A helical glutamate sits amid the largely hydrophobic side chains of this site on a bacterial transcriptional regulator, where a helix runs alongside a set of strands. The binder is a nanobody (VHH). All structures and outcomes described here are computed, and none has been measured.

Target sequence: MDAVLIAKERTSLSEDAFYEIVVWQVPSPVPGSGHRFKYRLALVVRGECVLRYDNERGKGDHRHIGEREEPFAFTTLEALLTAFERDMERMLA

Starting nanobody: QVQLVESGGGLVQAGGSLRLSCAASGIDYNFFSQAWYRQDPGKQRALVARIFLSGFTNYDDSVKGRFTISRDNAKNTVHLQMNSLKPEDTAVYYCNAVVLLEFDDYWGQGTQVTVSS

The two are predicted to dock like this:
Amino acid sequence: MDAVLIAKERTSLSEDAFYEIVVWQVPSPVPGSGHRFKYRLALVVRGECVLRYDNERGKGDHRHIGEREEPFAFTTLEALLTAFERDMERMLA
Amino acid sequence: QVQLVESGGGLVQAGGSLRLSCAASGIDYNFFSQAWYRQDPGKQRALVARIFLSGFTNYDDSVKGRFTISRDNAKNTVHLQMNSLKPEDTAVYYCNAVVLLEFDDYWGQGTQVTVSS
């Protein structure tokens, strides 16, 4: 079974800000996550990544908000995207 | 397949208001985002307003405080309330939707808004 691209989007929010979403469904559970979605969600403002959700190898589901890194409880892709959108709203306020 | 149908465009005097509507039909969808774009002759479509799955809204600076995007999920309809219209708002306005989990873009046919001085 090969990895399947589920989502890939990059969209400008302003001249200084954009977000990027990449989600793959993978054939084996992602190390540290216990599920088969590998993802990278990022908000970039003035060339700096200020918000990131990812489950990079060995770290499990987590998010970076500014300098803070913390675990994130994954349930569904919809919940993941909703959480990311809410954090984007806070970061851009 | 998703079909988007715009309505509510037309001719209005400066200072007036219009309300654009975009009805979505086809198979059941959740939308990641729904948006209004405008297009001037010879230019690419530019974002006017977007509403995300979470309800977060994002506006172009030129319309903040004058335009409001809203969504009626029961009717699968998105609205753009356009107040305090200016001649510079004259353009073709397009409805856009991005379907959750496929991330395909869908576009309406466009509706002309003309603001006379």

Residues are numbered sequentially along each chain, not by an antibody scheme. The glutamate is target Glu85, which hydrogen bonds to the nanobody's CDR2 loop. Each candidate makes substitutions in the parent, the best nanobody so far.

## Candidate 1

Leucine 100, a CDR3 residue resting against target Glu78, is changed to valine. By the model, the candidate is about as likely to bind as the parent, which is retained. Val100 only grazes target Glu78 and Leu81, while binder Phe103 gains contact with Leu81, so the small shifts may offset each other.

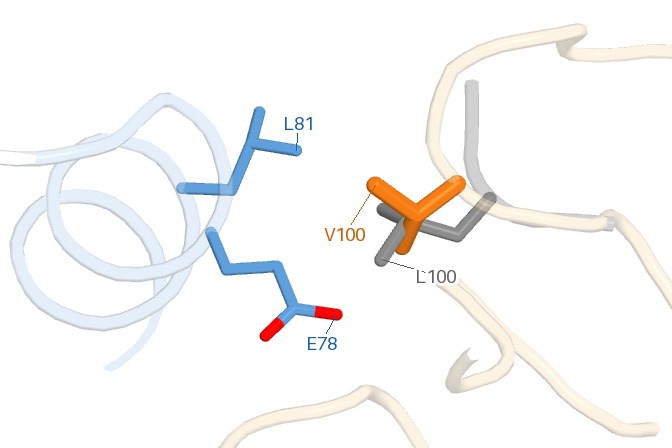
Leucine 100 to valine near target Glu78 and Leu81, with the old side chain gray, the new one orange and target residues blue. Dashes in these pictures mark polar contacts in a single prediction; only those that persist from model to model count as bonds in the text.

## Candidate 2

Phenylalanine 56 to methionine is paired with asparagine 58 to leucine in CDR2. Phe56 lies against target Met88, Glu89 and Leu92, while Asn58 contacts target Leu13 and hydrogen bonds to its backbone. The model finds this candidate far less likely to bind and cannot place it reliably. Losing the ring, the hydrogen bond or both could be responsible.

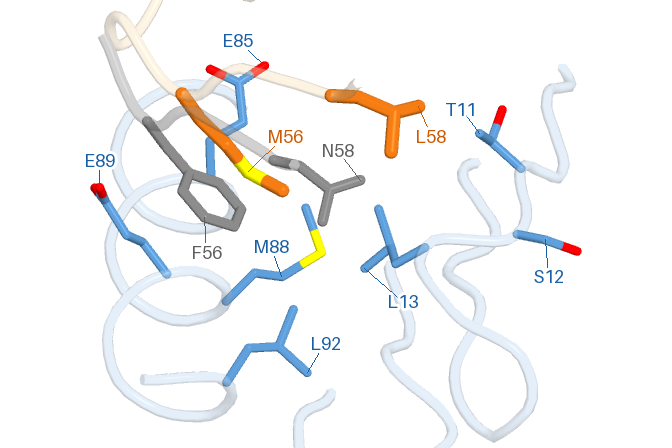
Phenylalanine 56 to methionine and asparagine 58 to leucine, with target Leu13, Met88, Glu89 and Leu92.

## Candidate 3

The substitutions are phenylalanine 32 to tyrosine and serine 54 to glutamine. In CDR1, Phe32 touches target Glu9, Tyr19, Ile21 and Leu81; in CDR2, Ser54 hydrogen bonds to target Glu85 through backbone and side chain. Binding becomes far less likely in the model, and no dependable pose emerges. The added hydroxyl may suit its mostly nonpolar surroundings poorly, or glutamine may be too long to replace serine.

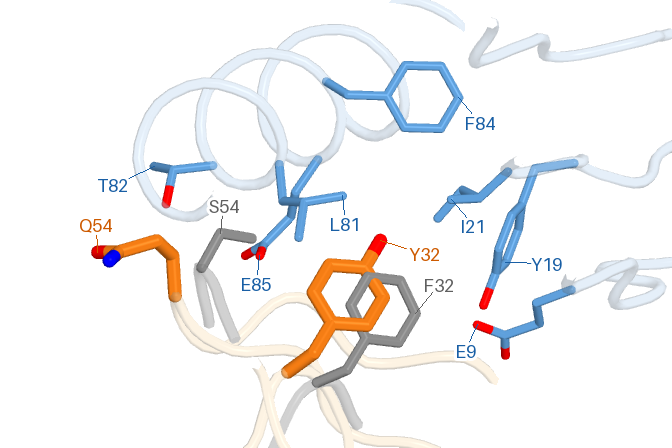
Phenylalanine 32 to tyrosine and serine 54 to glutamine, with target Tyr19, Ile21, Leu81 and Glu85.

## Candidate 4

Phenylalanine 56 to glutamate replaces the ring covering target Met88, Glu89 and Leu92. By the model, the result is far less likely to bind. Its placement is uncertain, but a carboxylate would plausibly cover the nonpolar side chains poorly and be repelled by Glu89.

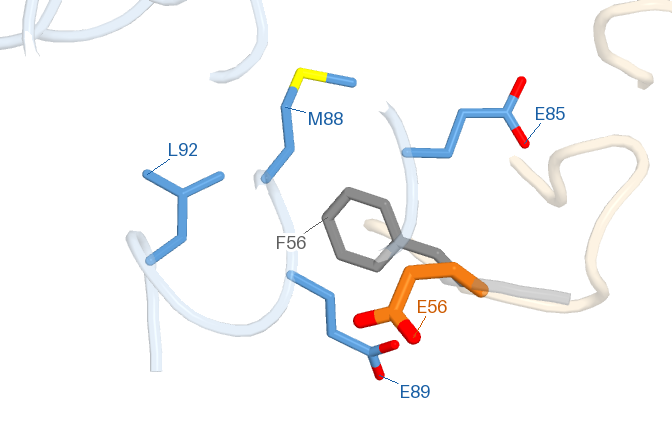
Phenylalanine 56 to glutamate, overlaid on the parent's pose beside target Met88, Glu89 and Leu92.

## Candidate 5

Asparagine 30 to arginine alters a CDR1 residue that only brushes target Glu78. This candidate is more likely to bind, by the model, and becomes the parent. Arg30 forms a salt bridge with Glu78, and binder Phe103 gains contact with target Leu81. The likely benefit is a positive side chain long enough to reach the acidic helix.

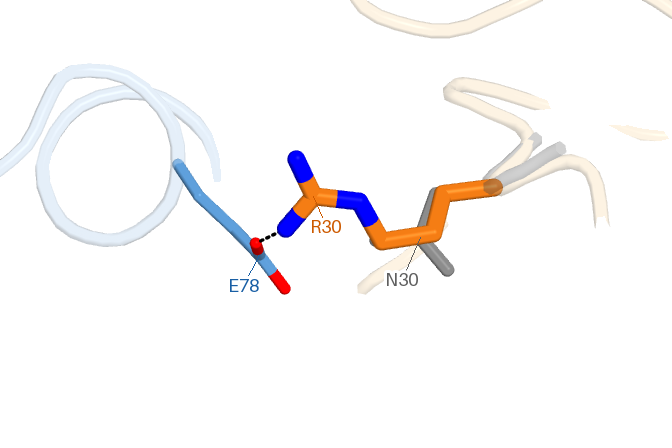
Asparagine 30 to arginine beside target Glu78.

## Candidate 6

Leucine 53 to arginine, serine 54 to arginine and leucine 100 to tyrosine are made together. Both leucines contact target Glu78, and the Leu53 backbone joins Ser54 in hydrogen bonding to target Glu85. The model rates the combination far less likely to bind and settles on no clear pose. Although the helix is acidic, bulky arginines may disrupt the close fit around Glu85; the tyrosine could also contribute.

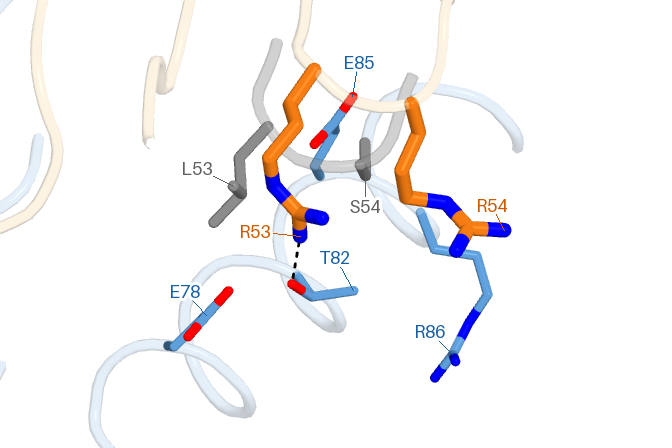
Leucine 53 to arginine and serine 54 to arginine, with target Glu78, Thr82, Glu85 and Arg86.

## Candidate 7

Asparagine 58 to tyrosine accompanies leucine 100 to isoleucine. In the parent, these residues contact target Leu13 and Glu78, respectively. By the model, binding is more likely, and both substitutions are carried forward. Tyr58 spans target Leu13 and Leu92, whereas Ile100 just grazes target Leu81. Binder Phe52 and Leu101 lose their respective contacts with target Leu13 and Leu77. A ring bridging strand and helix is a plausible source of the gain, though neither substitution is tested alone.

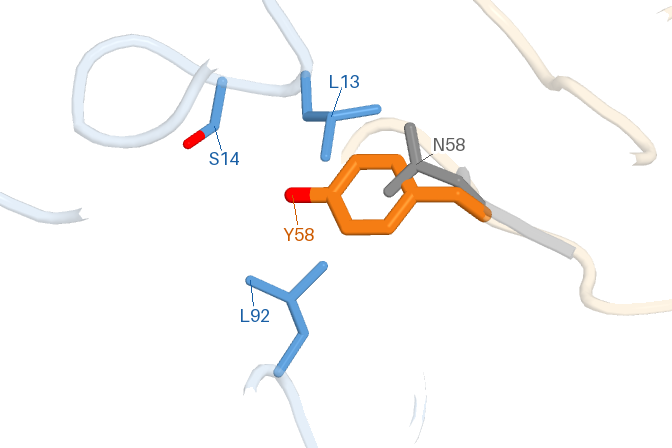
Asparagine 58 to tyrosine, with target Leu13, Ser14 and Leu92.

## Candidate 8

This candidate combines phenylalanine 52 to arginine with aspartate 105 to arginine. Phe52 in CDR2 sits against target Tyr19, Glu85 and Met88, and Asp105 in CDR3 lies near the like charge of target Glu9. The pair leaves the nanobody far less likely to bind, by the model, with no reliable pose. Burying a charge in place of the ring may outweigh any relief of repulsion.

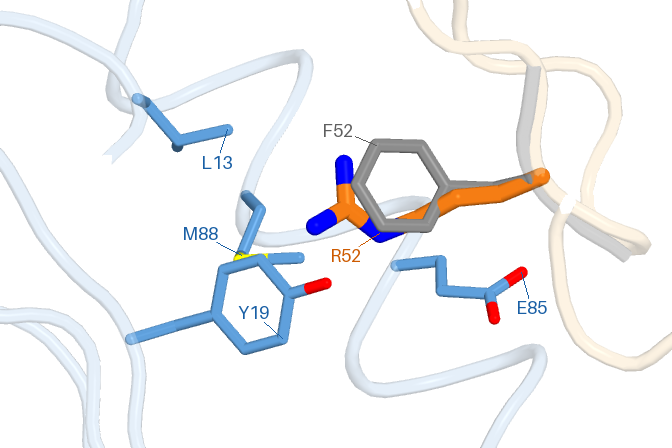
Phenylalanine 52 to arginine, overlaid on the parent's pose beside target Leu13, Tyr19, Glu85 and Met88.

## Candidate 9

Phenylalanine 52 to leucine alone replaces the ring that meets target Tyr19, Glu85 and Met88. The model judges binding far less likely. Leu52 keeps Tyr19 and Glu85 but misses Met88. Binder Phe32 also loses target Tyr19 and Glu85, and binder Tyr58 loses target Leu92. Hydrophobicity alone seems insufficient here, perhaps because the larger ring also seats its neighbors.

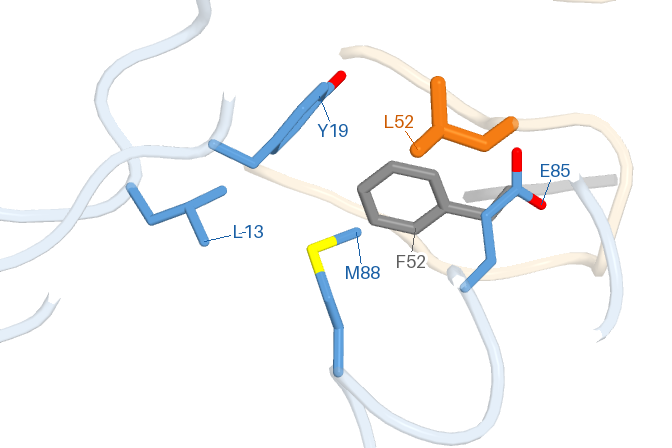
Phenylalanine 52 to leucine, with target Leu13, Tyr19, Glu85 and Met88.

## Candidate 10

Phenylalanine 52 to leucine is joined by phenylalanine 103 to tryptophan. Phe52 touches target Tyr19, Glu85 and Met88, while Phe103 rests on target Ala7 and Ile21. By the model, this candidate is far less likely to bind than the parent. Trp103 contacts target Ala7 and Lys8, and binder Tyr58 gains target Thr11, but the losses seen with Leu52 alone recur and probably account for the result.

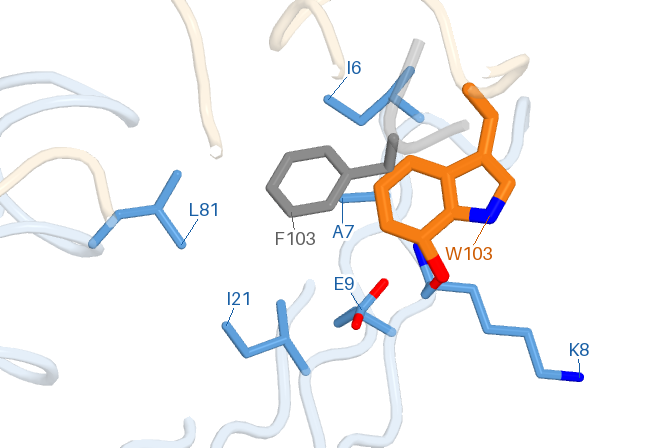
Phenylalanine 103 to tryptophan, with target Ala7, Lys8, Ile21 and Leu81.

## Candidate 11

Here phenylalanine 52 to leucine comes with glutamate 102 to threonine. Glu102 in CDR3 only skims target Ile6, whereas Phe52 presses on target Tyr19, Glu85 and Met88. Modelled binding is far less likely. Thr102 remains marginal, and the Leu52 losses return. New contacts from binder Tyr58 to target Thr11 and from binder Phe103 to target Ile6 apparently cannot compensate.

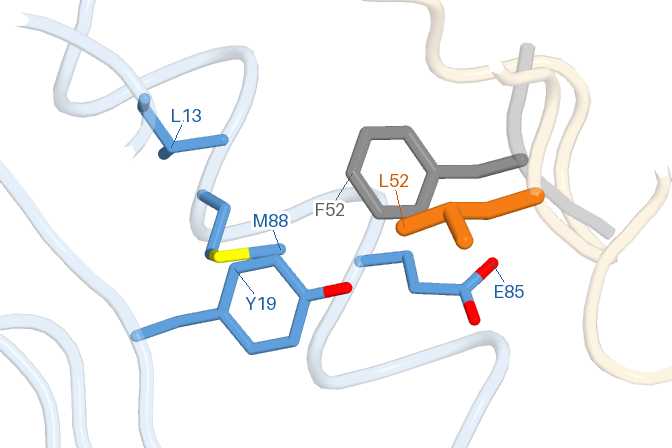
Phenylalanine 52 to leucine among target Leu13, Tyr19, Glu85 and Met88.

## Candidate 12

Aspartate 105 to glutamine removes the negative charge near target Glu9. The likelihood of binding is essentially unchanged in the model, so the parent stays. Gln105 makes no persistent target contact, and the outcome suggests that the original repulsion costs little.

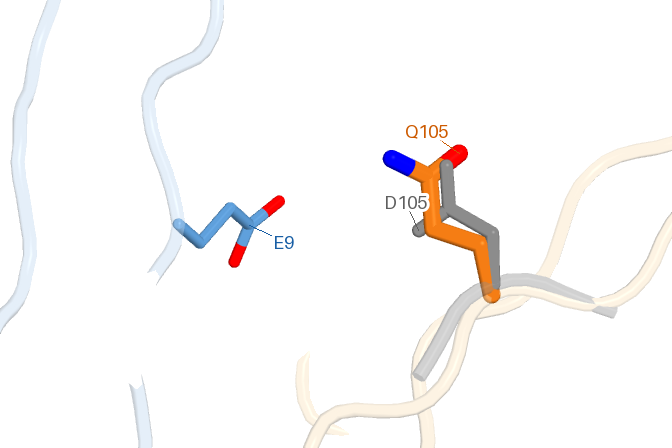
Aspartate 105 to glutamine beside target Glu9.

## Candidate 13

Tyrosine 58 to leucine and phenylalanine 103 to leucine exchange rings for branched side chains. Tyr58 contacts target Leu13 and Leu92, and Phe103 contacts target Ala7 and Ile21. The candidate is far less likely to bind, by the model. Leu58 keeps only Leu13, while Leu103 touches target Leu5 and Ala7 and leaves Ile21. Shorter reach at either position could explain the decline.

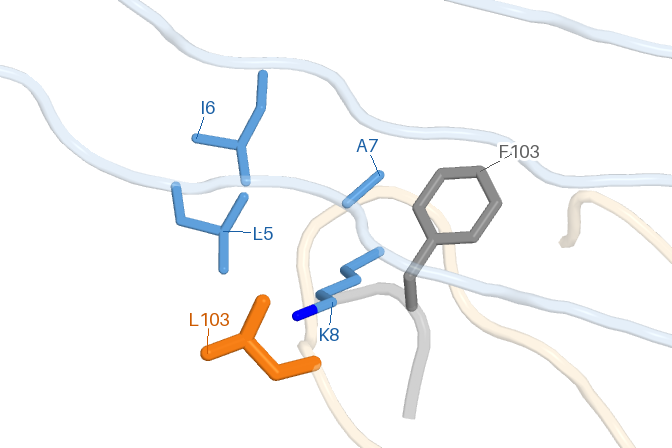
Phenylalanine 103 to leucine near target Leu5, Ile6, Ala7 and Lys8, with the parent overlaid on the new pose.

## Candidate 14

The substitutions are aspartate 28 to isoleucine, glutamate 102 to threonine and phenylalanine 103 to tryptophan. Asp28 in CDR1 has no stable target contact, Glu102 brushes target Ile6, and Phe103 lies on target Ala7 and Ile21. The model finds this candidate more likely to bind, making it the parent.

Trp103 contacts target Ala7, Glu9, Ile21 and Leu81, reaching the helix as it does not alongside Leu52 in candidate 10. Ile28 and Thr102 make no lasting contact. The broader ring may supply the gain, but removing negative charges near an acidic site could also help.

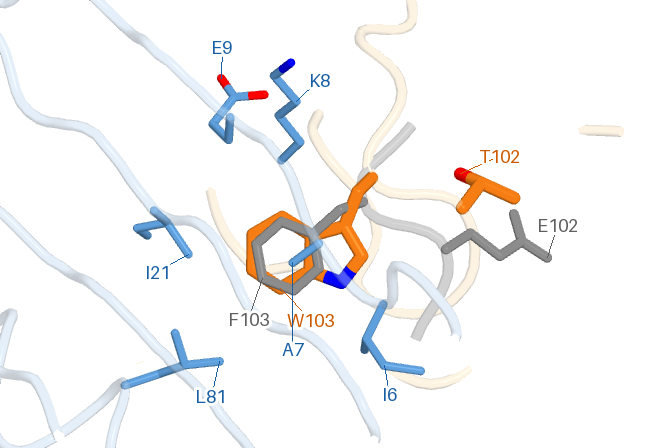
Phenylalanine 103 to tryptophan and glutamate 102 to threonine, with target Ile6, Ala7, Glu9, Ile21 and Leu81.

## Candidate 15

Serine 33 to glutamine, arginine 50 to leucine and leucine 53 to alanine are combined. Ser33 lightly touches target Tyr19, Arg50 skims target Thr11, Leu13 and Tyr19, and the Leu53 backbone hydrogen bonds to target Glu85. By the model, binding is far less likely. Gln33 hydrogen bonds to Thr11 and Tyr19, and Leu50 remains marginal. Ala53 loses the Glu85 bond, however, and binder Ser54 loses contact with target Thr82, suggesting that CDR2 sits less well on the helix.

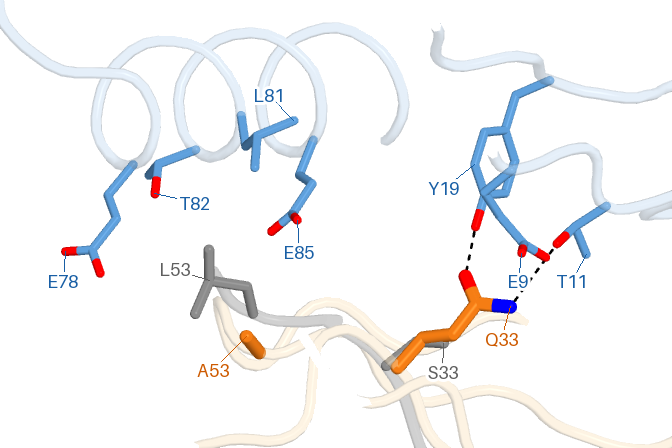
Leucine 53 to alanine and serine 33 to glutamine, with target Thr11, Tyr19, Thr82 and Glu85.

## Candidate 16

Serine 33 to tyrosine enlarges a CDR1 residue that just reaches target Tyr19. The model rates it far less likely to bind. Tyr33 hydrogen bonds to target Glu9, and binder Tyr58 to the backbone of target Leu13. Meanwhile, binder Leu47 loses its packing with Leu13, binder Trp103 loses target Ile21, and binder Asp105 is no longer near Glu9. The added bulk may shift the interface, sacrificing nonpolar contacts worth more than the new bonds.

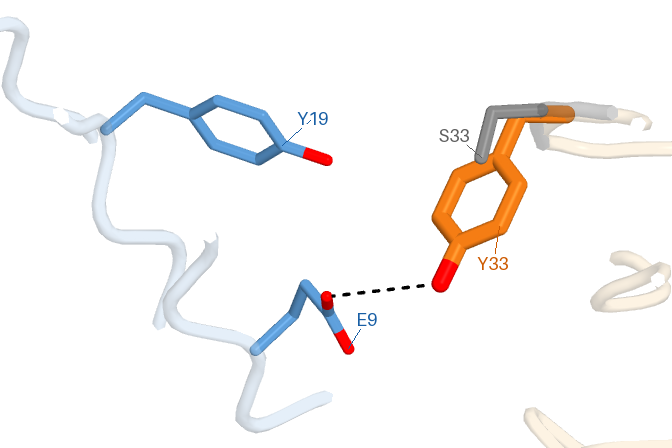
Serine 33 to tyrosine, with target Glu9 and Tyr19.

## Candidate 17

Tyrosine 29 to histidine is paired with leucine 53 to lysine. Tyr29 grazes target Glu78, and Leu53 offers a backbone hydrogen bond to target Glu85. This candidate is far less likely to bind, by the model, and its pose is unresolved. Lysine might unsettle CDR2, but there are no contacts to explain the result or separate the substitutions.

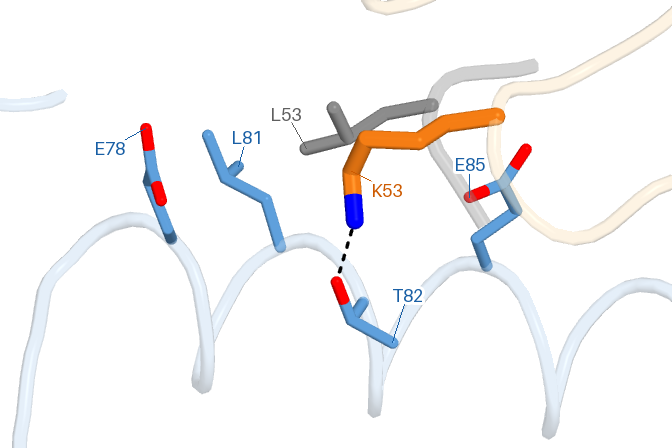
Leucine 53 to lysine, with target Glu78, Leu81, Thr82 and Glu85.

## Candidate 18

Serine 33 to tyrosine and phenylalanine 52 to leucine are combined with leucine 101 to asparagine. Ser33 brushes target Tyr19, Phe52 meets target Tyr19, Glu85 and Met88, and Leu101 has no consistent contact. In the model, binding is far less likely.

Leu52 retains only Glu85, Tyr33 grazes target Glu9, and Asn101 skims target Ile6 and Leu77. Binder Arg50 gains a hydrogen bond to target Thr11, but binder Leu47 loses target Leu13 and binder Trp103 loses target Ile21 and Leu81. Tyr33 and Leu52, each unfavorable alone, probably suffice to explain the outcome.

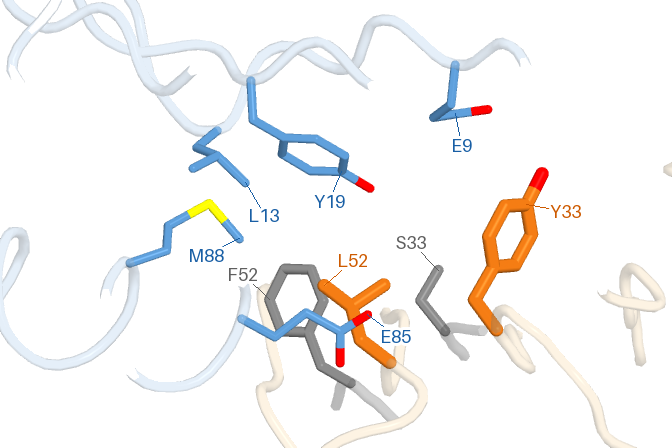
Phenylalanine 52 to leucine and serine 33 to tyrosine, with target Glu9, Tyr19, Glu85 and Met88.

## The resulting design

Candidate 14 is the best overall. By the model, it is far more likely to bind than the starting nanobody, and its interface is predicted with confidence. It carries the new residues Ile28, Arg30, Tyr58, Ile100, Thr102 and Trp103.

Final nanobody: QVQLVESGGGLVQAGGSLRLSCAASGIIYRFFSQAWYRQDPGKQRALVARIFLSGFTYYDDSVKGRFTISRDNAKNTVHLQMNSLKPEDTAVYYCNAVVILTWDDYWGQGTQVTVSS

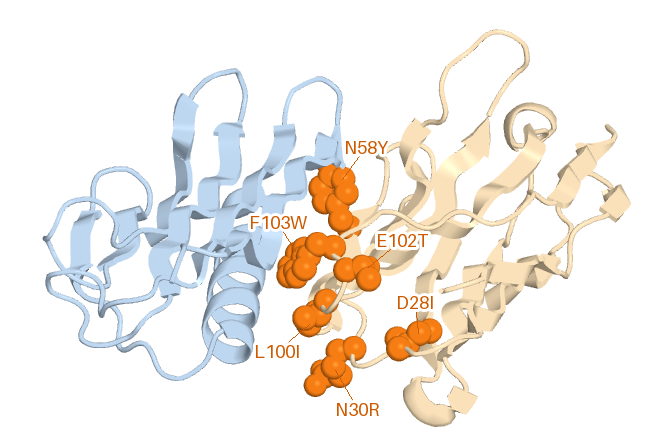
The final complex, with the target pale blue, the binder pale orange and side chains that differ from the start as orange spheres.

The predictions favor a binder that covers the strands and helix with aromatic rings. Binder Phe32 meets target Tyr19, Ile21 and Leu81; Phe52 meets target Tyr19, Glu85 and Met88; and Phe56 covers target Met88, Glu89 and Leu92. Binder Tyr58 bridges target Leu13 and Leu92, with framework Leu47 also on Leu13, and binder Trp103 reaches from target Ala7 to Leu81. Single substitutions support Phe52 and Phe56 directly, while evidence for the other rings comes from combinations.

Among polar contacts, the predictions favor a long positive side chain at binder position 30 facing target Glu78, and keeping binder Leu53 and Ser54 with their hydrogen bonds to target Glu85. They disfavor shrinking binder Phe52 to leucine, placing an acid at position 56 or adding bulk at position 33, even when new hydrogen bonds form. Every combination with a positive residue at binder positions 52 to 54 also fares poorly, so charge appears most useful at the rim, where it leaves the aromatic packing intact.